# Side-chain choices in a minibinder against a Pedobacter DUF1569 protein

A tryptophan sits in a loop of this binding site, which also takes in several histidines and a hydrophobic helical stretch. The target is a DUF1569 domain-containing protein from Pedobacter, possibly a single domain of it, and the binder is a 63-residue minibinder.

Target sequence: MKSLFNAKERQEIIDRIASLNEGSEREWGKMSVSQMLLHAQAPIKVGIGELKLHRNLIFMILGPIIKKKLMKEEPFEKNLPTHKSFIVSFDPNLEAEKQNLINLINKFDAQKDSLAIKHPIFGKMSTQQWDVLLWKHTDHHLRQFGV

Starting binder: SDEDEFLENLVLAVAAMFIGNDDEEKILAFVREYLRRQGFSPEEIERLAAKFAVRYRNIDVYQ

Structure prediction before any mutation:
């Protein structure tokens, strides 16, 4: 498993993000490349404490099961479901959201000793579990756009 | 509404748990047991499971 805490592997993710442009085409799903770049920021913001989400009872009960499923070594399945409240419904600026995502990835590494201890859906999180989740989520959406 | 939000969250959670599995009978069996453990009456379980099934068949699974 590659790691966002490894400088070379983190740079590989950053280079893949930097290669995206307005001509980048999705291989699945419904997001534009700009919407994907904004969407990918949310779980990183949760991990570094910049976004706080309310945890409801359904996720308190079912979240640990979902976490076990999604923490497997295999890449995420295509066609992951997304709650409509997390769907980006406007067209963000592509270059701004590329820079925002790159900045958050670097900030994640810089703050690895002070990450959030709980995920609003998955519950308790170790630093390693945050790394696995955020690598897989970012990699999944980069693959969605062929990079 | 509170019920709409409840169903939306349940659909999301169950879709994540059963990703790659389209066995509707198994999925609905899980949903009914979940509702039973949450204390819903048998009448409400069938009503909510029916609404769940409609939403689940129409879920946008692409992201």

The structures, and whether each change helped or hurt binding, were predicted by computation and never checked experimentally. Each step was compared with the parent, meaning the best design up to that point.

## Step 1: Q63D

Q63D, at the binder's C-terminus, ranked about level with the parent. Glutamine had packed on target T82, with backbone hydrogen bonds to W28 and Q144. Aspartate kept the W28 bond, bonded to target H39, T82 and H140, and touched L80 and H141, while binder Y62 took over Q144. The rearrangement brought no net gain, so Q63 stayed.

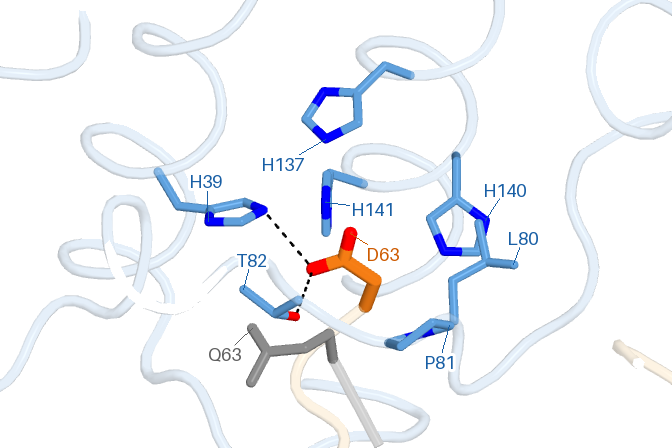
Q63D, with the old side chain gray, the new one orange, and target residues including H39, T82 and H140 blue. In every panel, a dashed line is a polar contact in that particular model; the discussion ignores those that don't recur across predictions.

## Step 2: E8L, M17A and Q63F

Together, E8L, M17A and Q63F came out behind in the prediction. In the parent's first helix, E8 formed a salt bridge with target K84 and M17 lay against target L62, I65 and I66, while Q63 held the tail against the target. The variant could not be placed reliably, and no single substitution could be blamed.

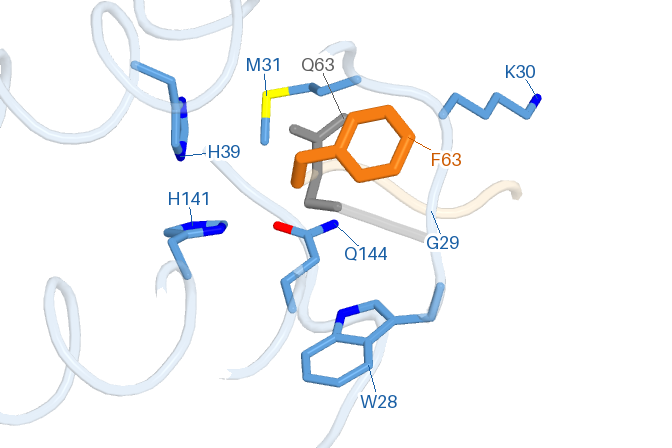
Q63F near target W28, K30, H39 and Q144.

## Step 3: A16L

A16L, in the first helix, ranked far higher and became the parent. Alanine had reached only target I66, whereas leucine also reached P81 and I121. It probably filled a hydrophobic space that a methyl group left open. Elsewhere, binder Y62 gained contact with target P81, while binder A13, V61 and Q63 lost some of their contacts.

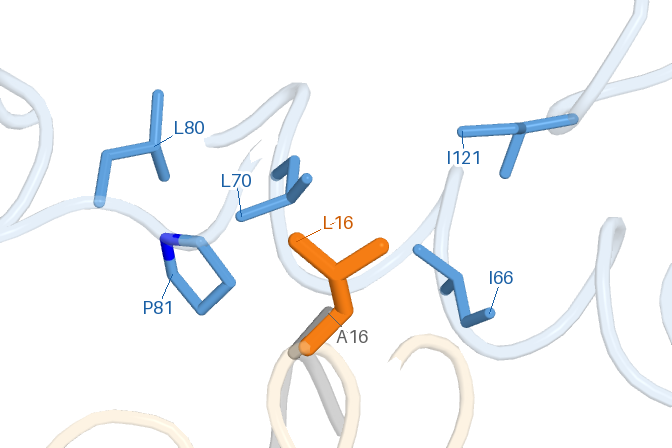
A16L among target I66, L70, L80, P81 and I121.

## Step 4: A13I

One helical turn earlier, A13I was computed to be strongly unfavorable. Alanine had rested on target F59, and isoleucine added I58, L62 and I66, but binder N9 lost a hydrogen bond to target N56. The branched side chain may have wedged apart surfaces that already fitted closely.

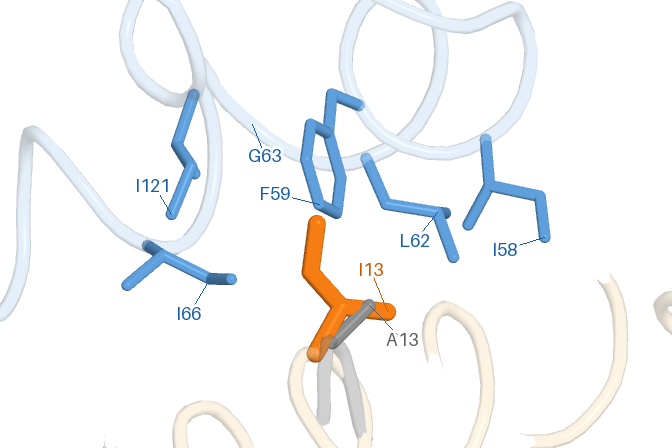
A13I beside target I58, F59, L62 and I66.

## Step 5: I19P

With I19P, in the loop after the first helix, the design ranked lower. Isoleucine had touched target K69, E77, L80 and P81, and proline kept only E77. Lost packing or a constrained backbone could account for the drop.

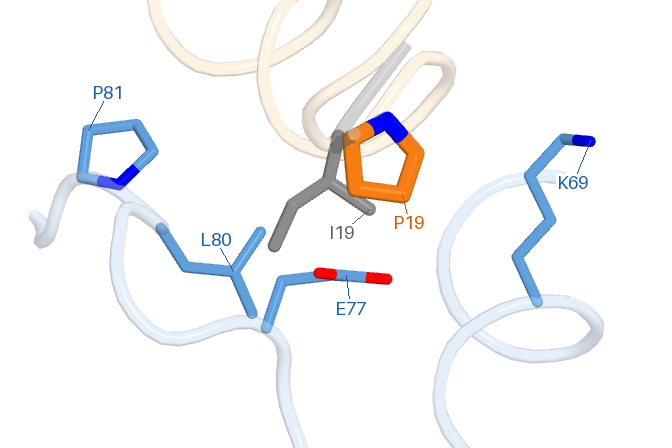
I19P with target K69, E77, L80 and P81.

## Step 6: L16F

L16F came out behind in the prediction. Phenylalanine retained leucine's partners and added target L70, yet binder N9 lost target F59 and binder I19 lost target L80. The rigid ring was probably too bulky to fit without disturbing its neighbors.

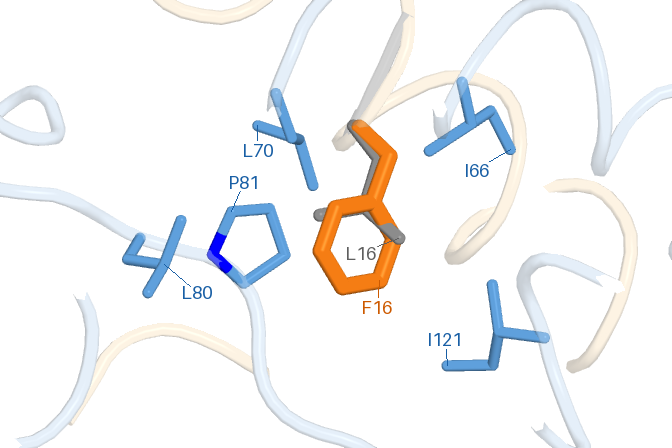
L16F surrounded by target I66, L70, P81 and I121.

## Step 7: E8S, L10W and V61K

The combination of E8S, L10W and V61K ranked far lower. In the parent, helix residues E8 and L10 met target K84 and I58, respectively, and tail residue V61 lay on target P81 with a backbone hydrogen bond to T82. No trustworthy binding geometry emerged for the variant, and the effects of altered charge and added bulk could not be separated.

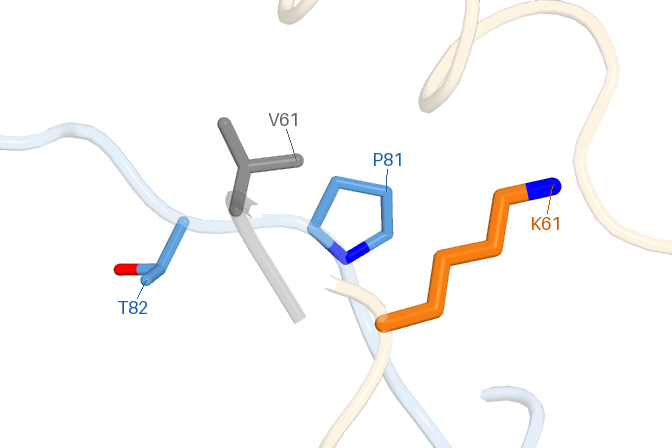
V61K near target P81 and T82, with the variant laid onto the earlier design's pose.

## Step 8: D60L

In the tail, D60L was computed to be unfavorable. Aspartate had formed a salt bridge with target K30, which leucine only grazed, and binder Q63 lost its backbone bond to target Q144. The charge pair likely helped position the tail.

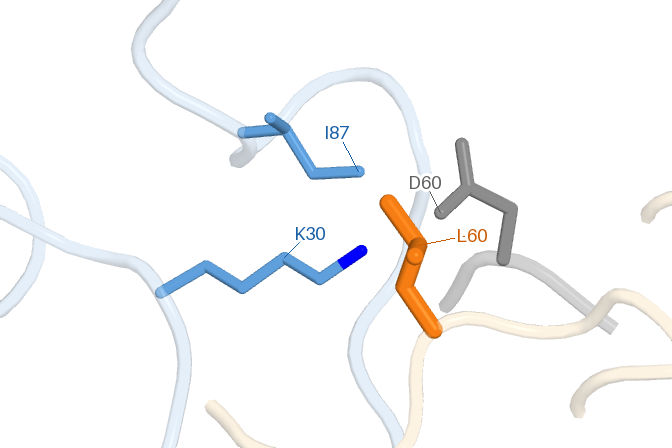
D60L alongside target K30 and I87.

## Step 9: A13Q, A15L and L16W

A13Q, A15L and L16W came out far behind in the prediction. All enlarged side chains on the first helix, where the parent met target F59, I66, P81 and I121. Crowding would agree with steps 4 and 6, but the variant's placement was too uncertain to show it.

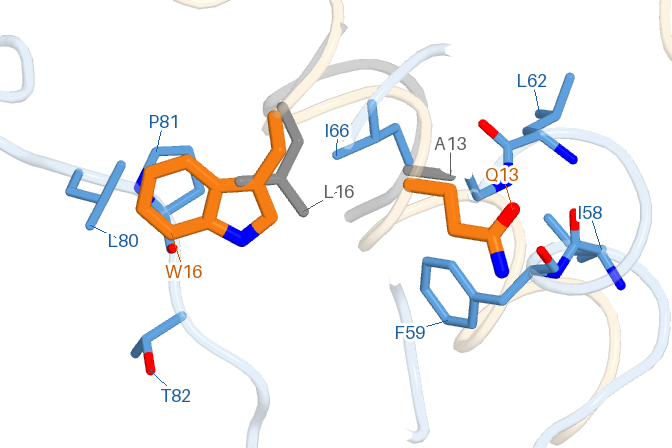
L16W and A13Q near target F59, L62, I66 and P81, with the variant superimposed on the earlier design's pose.

## Step 10: L12A

Trimming the first helix with L12A was computed to be strongly unfavorable. Leucine had spanned target F59, P81, T82 and H83, while alanine hardly reached F59, and binder N9 lost that partner too. Leucine's length apparently bridged the target's hydrophobic helix and the adjoining loop.

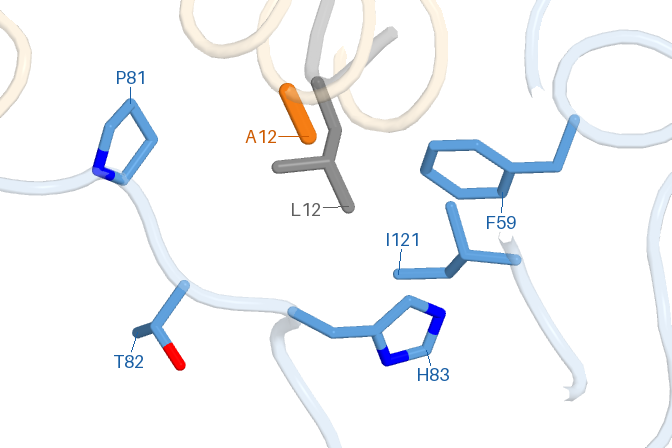
L12A facing target F59, P81, T82 and H83.

## Step 11: V61A

V61A left the ranking essentially unchanged, and valine was retained. Alanine only brushed target L80 and P81, giving up valine's packing on P81 and its backbone bond to T82. Binder Q63 also lost its bond to target Q144. The contacts did not explain why this cost so little.

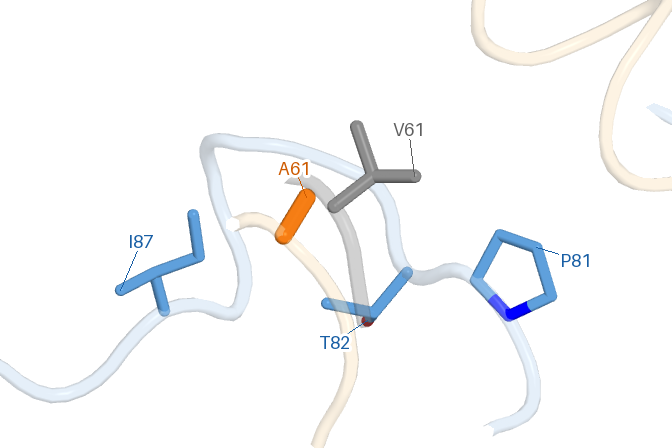
V61A next to target P81, T82 and I87.

## Step 12: M17I

M17I, late in the first helix, came out ahead in the prediction and was carried forward. Both side chains lay against target L62, I65 and I66, so new partners were not the reason. Isoleucine is less flexible than methionine and may have given up less freedom to occupy the same patch.

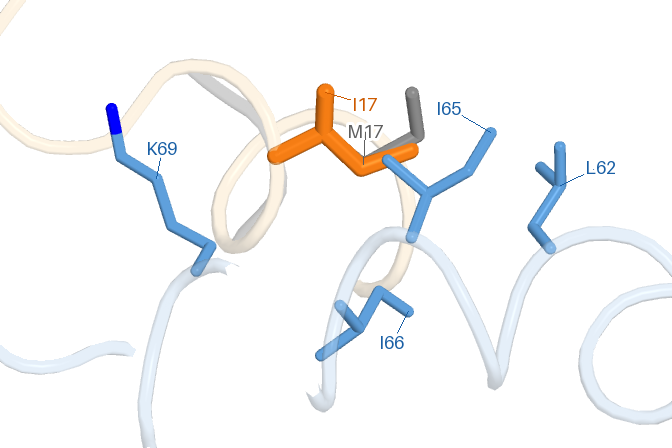
M17I against target L62, I65, I66 and K69.

## Step 13: N9Y

N9Y was computed to be roughly neutral and was not kept. Tyrosine met target N56 and F59, just as asparagine had, suggesting that this first-helix position had room for a ring but little use for one.

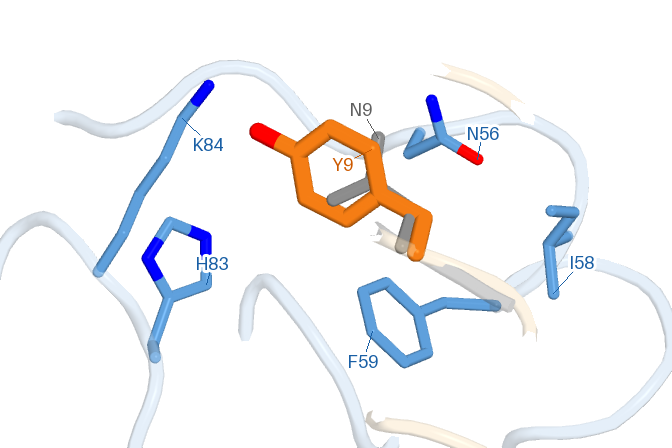
N9Y near target N56, I58, F59 and H83.

## Step 14: L16P

The L16P variant ranked far lower. Proline kept target I66 and exchanged P81 for L70, while binder N9, L12 and I17 lost target N56, F59 and L62, respectively. Proline lacks the backbone NH needed for helical hydrogen bonding, so these scattered losses suggested a distorted helix.

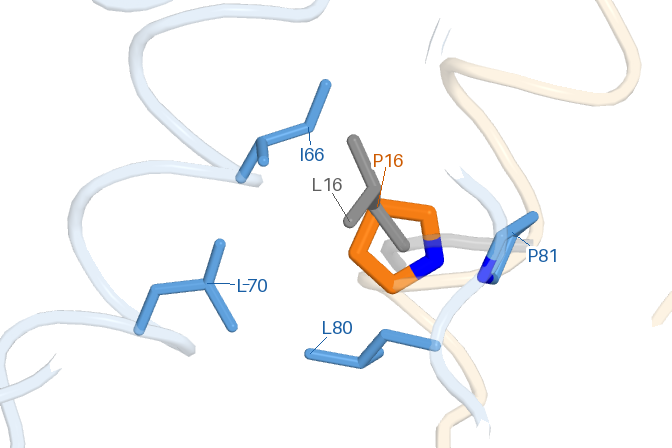
L16P with target I66, L70, L80 and P81.

## Step 15: Y34F

On the second helix, Y34F came out about even in the prediction, leaving the parent in place. Either ring rested on target I61 and L62, so the hydroxyl seemed to contribute little.

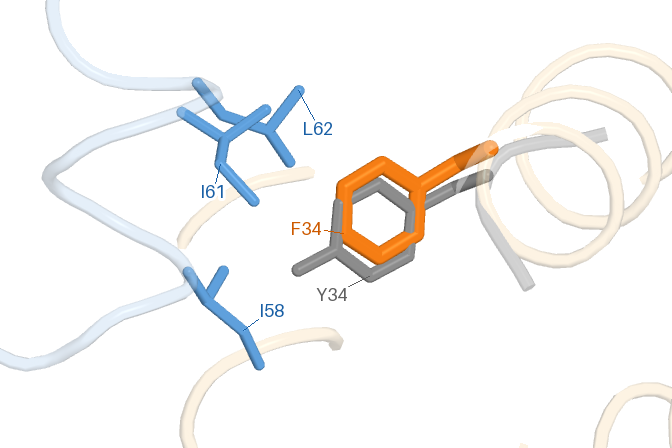
Y34F beside target I58, I61 and L62.

## Step 16: F6S, I19S and V61P

Combined, F6S, I19S and V61P ranked higher and were all kept. In the first helix, serine gave up most of F6's contact with target I58. Binder S19 kept target E77, lost L80 and P81, and hydrogen-bonded to K69 through its backbone. Binder P61 met target K30 and N79 in place of P81 and T82.

Elsewhere, binder Y62 gained a backbone bond to target K30, and binder N9 and I59 reached target I58 and P81. Binder E8 lost its salt bridge, and L16 and I17 lost target P81 and L62. Proline may have steadied the tail, but none of these substitutions was tested alone, so credit could not be assigned.

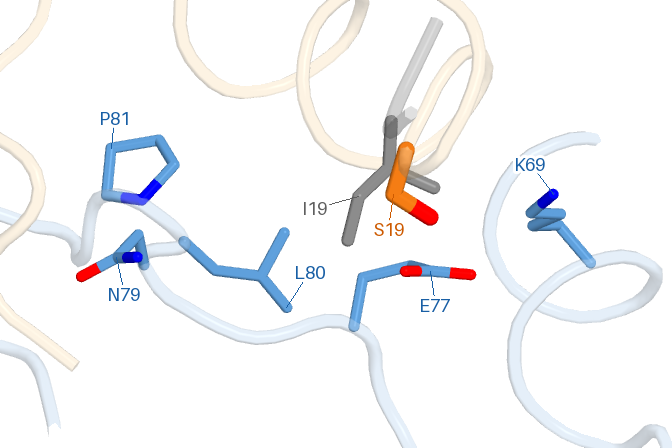
I19S among target K69, E77, N79, L80 and P81.

## The final design and what this target wants

The step 16 design was the best overall. Carrying F6S, A16L, M17I, I19S and V61P, it ranked far higher than the start, with a confidently predicted interface.

Final binder: SDEDESLENLVLAVALIFSGNDDEEKILAFVREYLRRQGFSPEEIERLAAKFAVRYRNIDPYQ

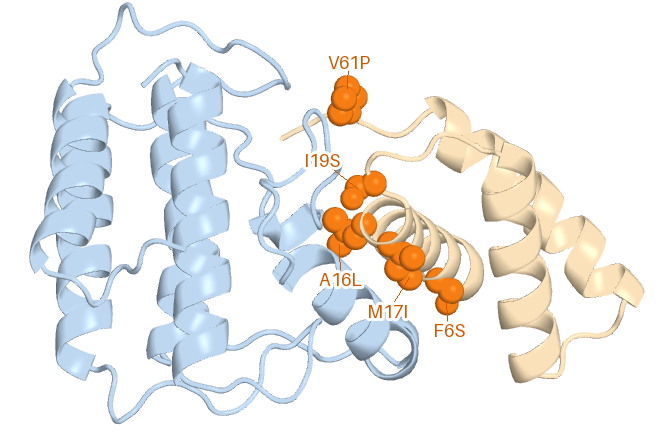
The final complex, with the target pale blue, the binder pale orange, and side chains that differ from the start as orange spheres.

The predictions favored a first helix with carefully sized hydrophobic side chains. On the binder, that meant leucine at 12 to span target F59 and the P81 loop, a small alanine at 13, leucine at 16 against target I66, and isoleucine at 17 against target I65 and I66. In the tail, they favored aspartate at 60 opposite target K30, and the final model had binder Y62 and Q63 hydrogen-bonded to the target's loops and, for Q63, its histidines.

Binder positions 9, 34, 61 and 63 tolerated the single substitutions tried, while serines at 6 and 19 and proline at 61 were supported only as a set. The predictions argued against shrinking L12, adding bulk at 13, placing an aromatic ring at 16, introducing proline at 16 or 19, and replacing the charge at 60 with leucine.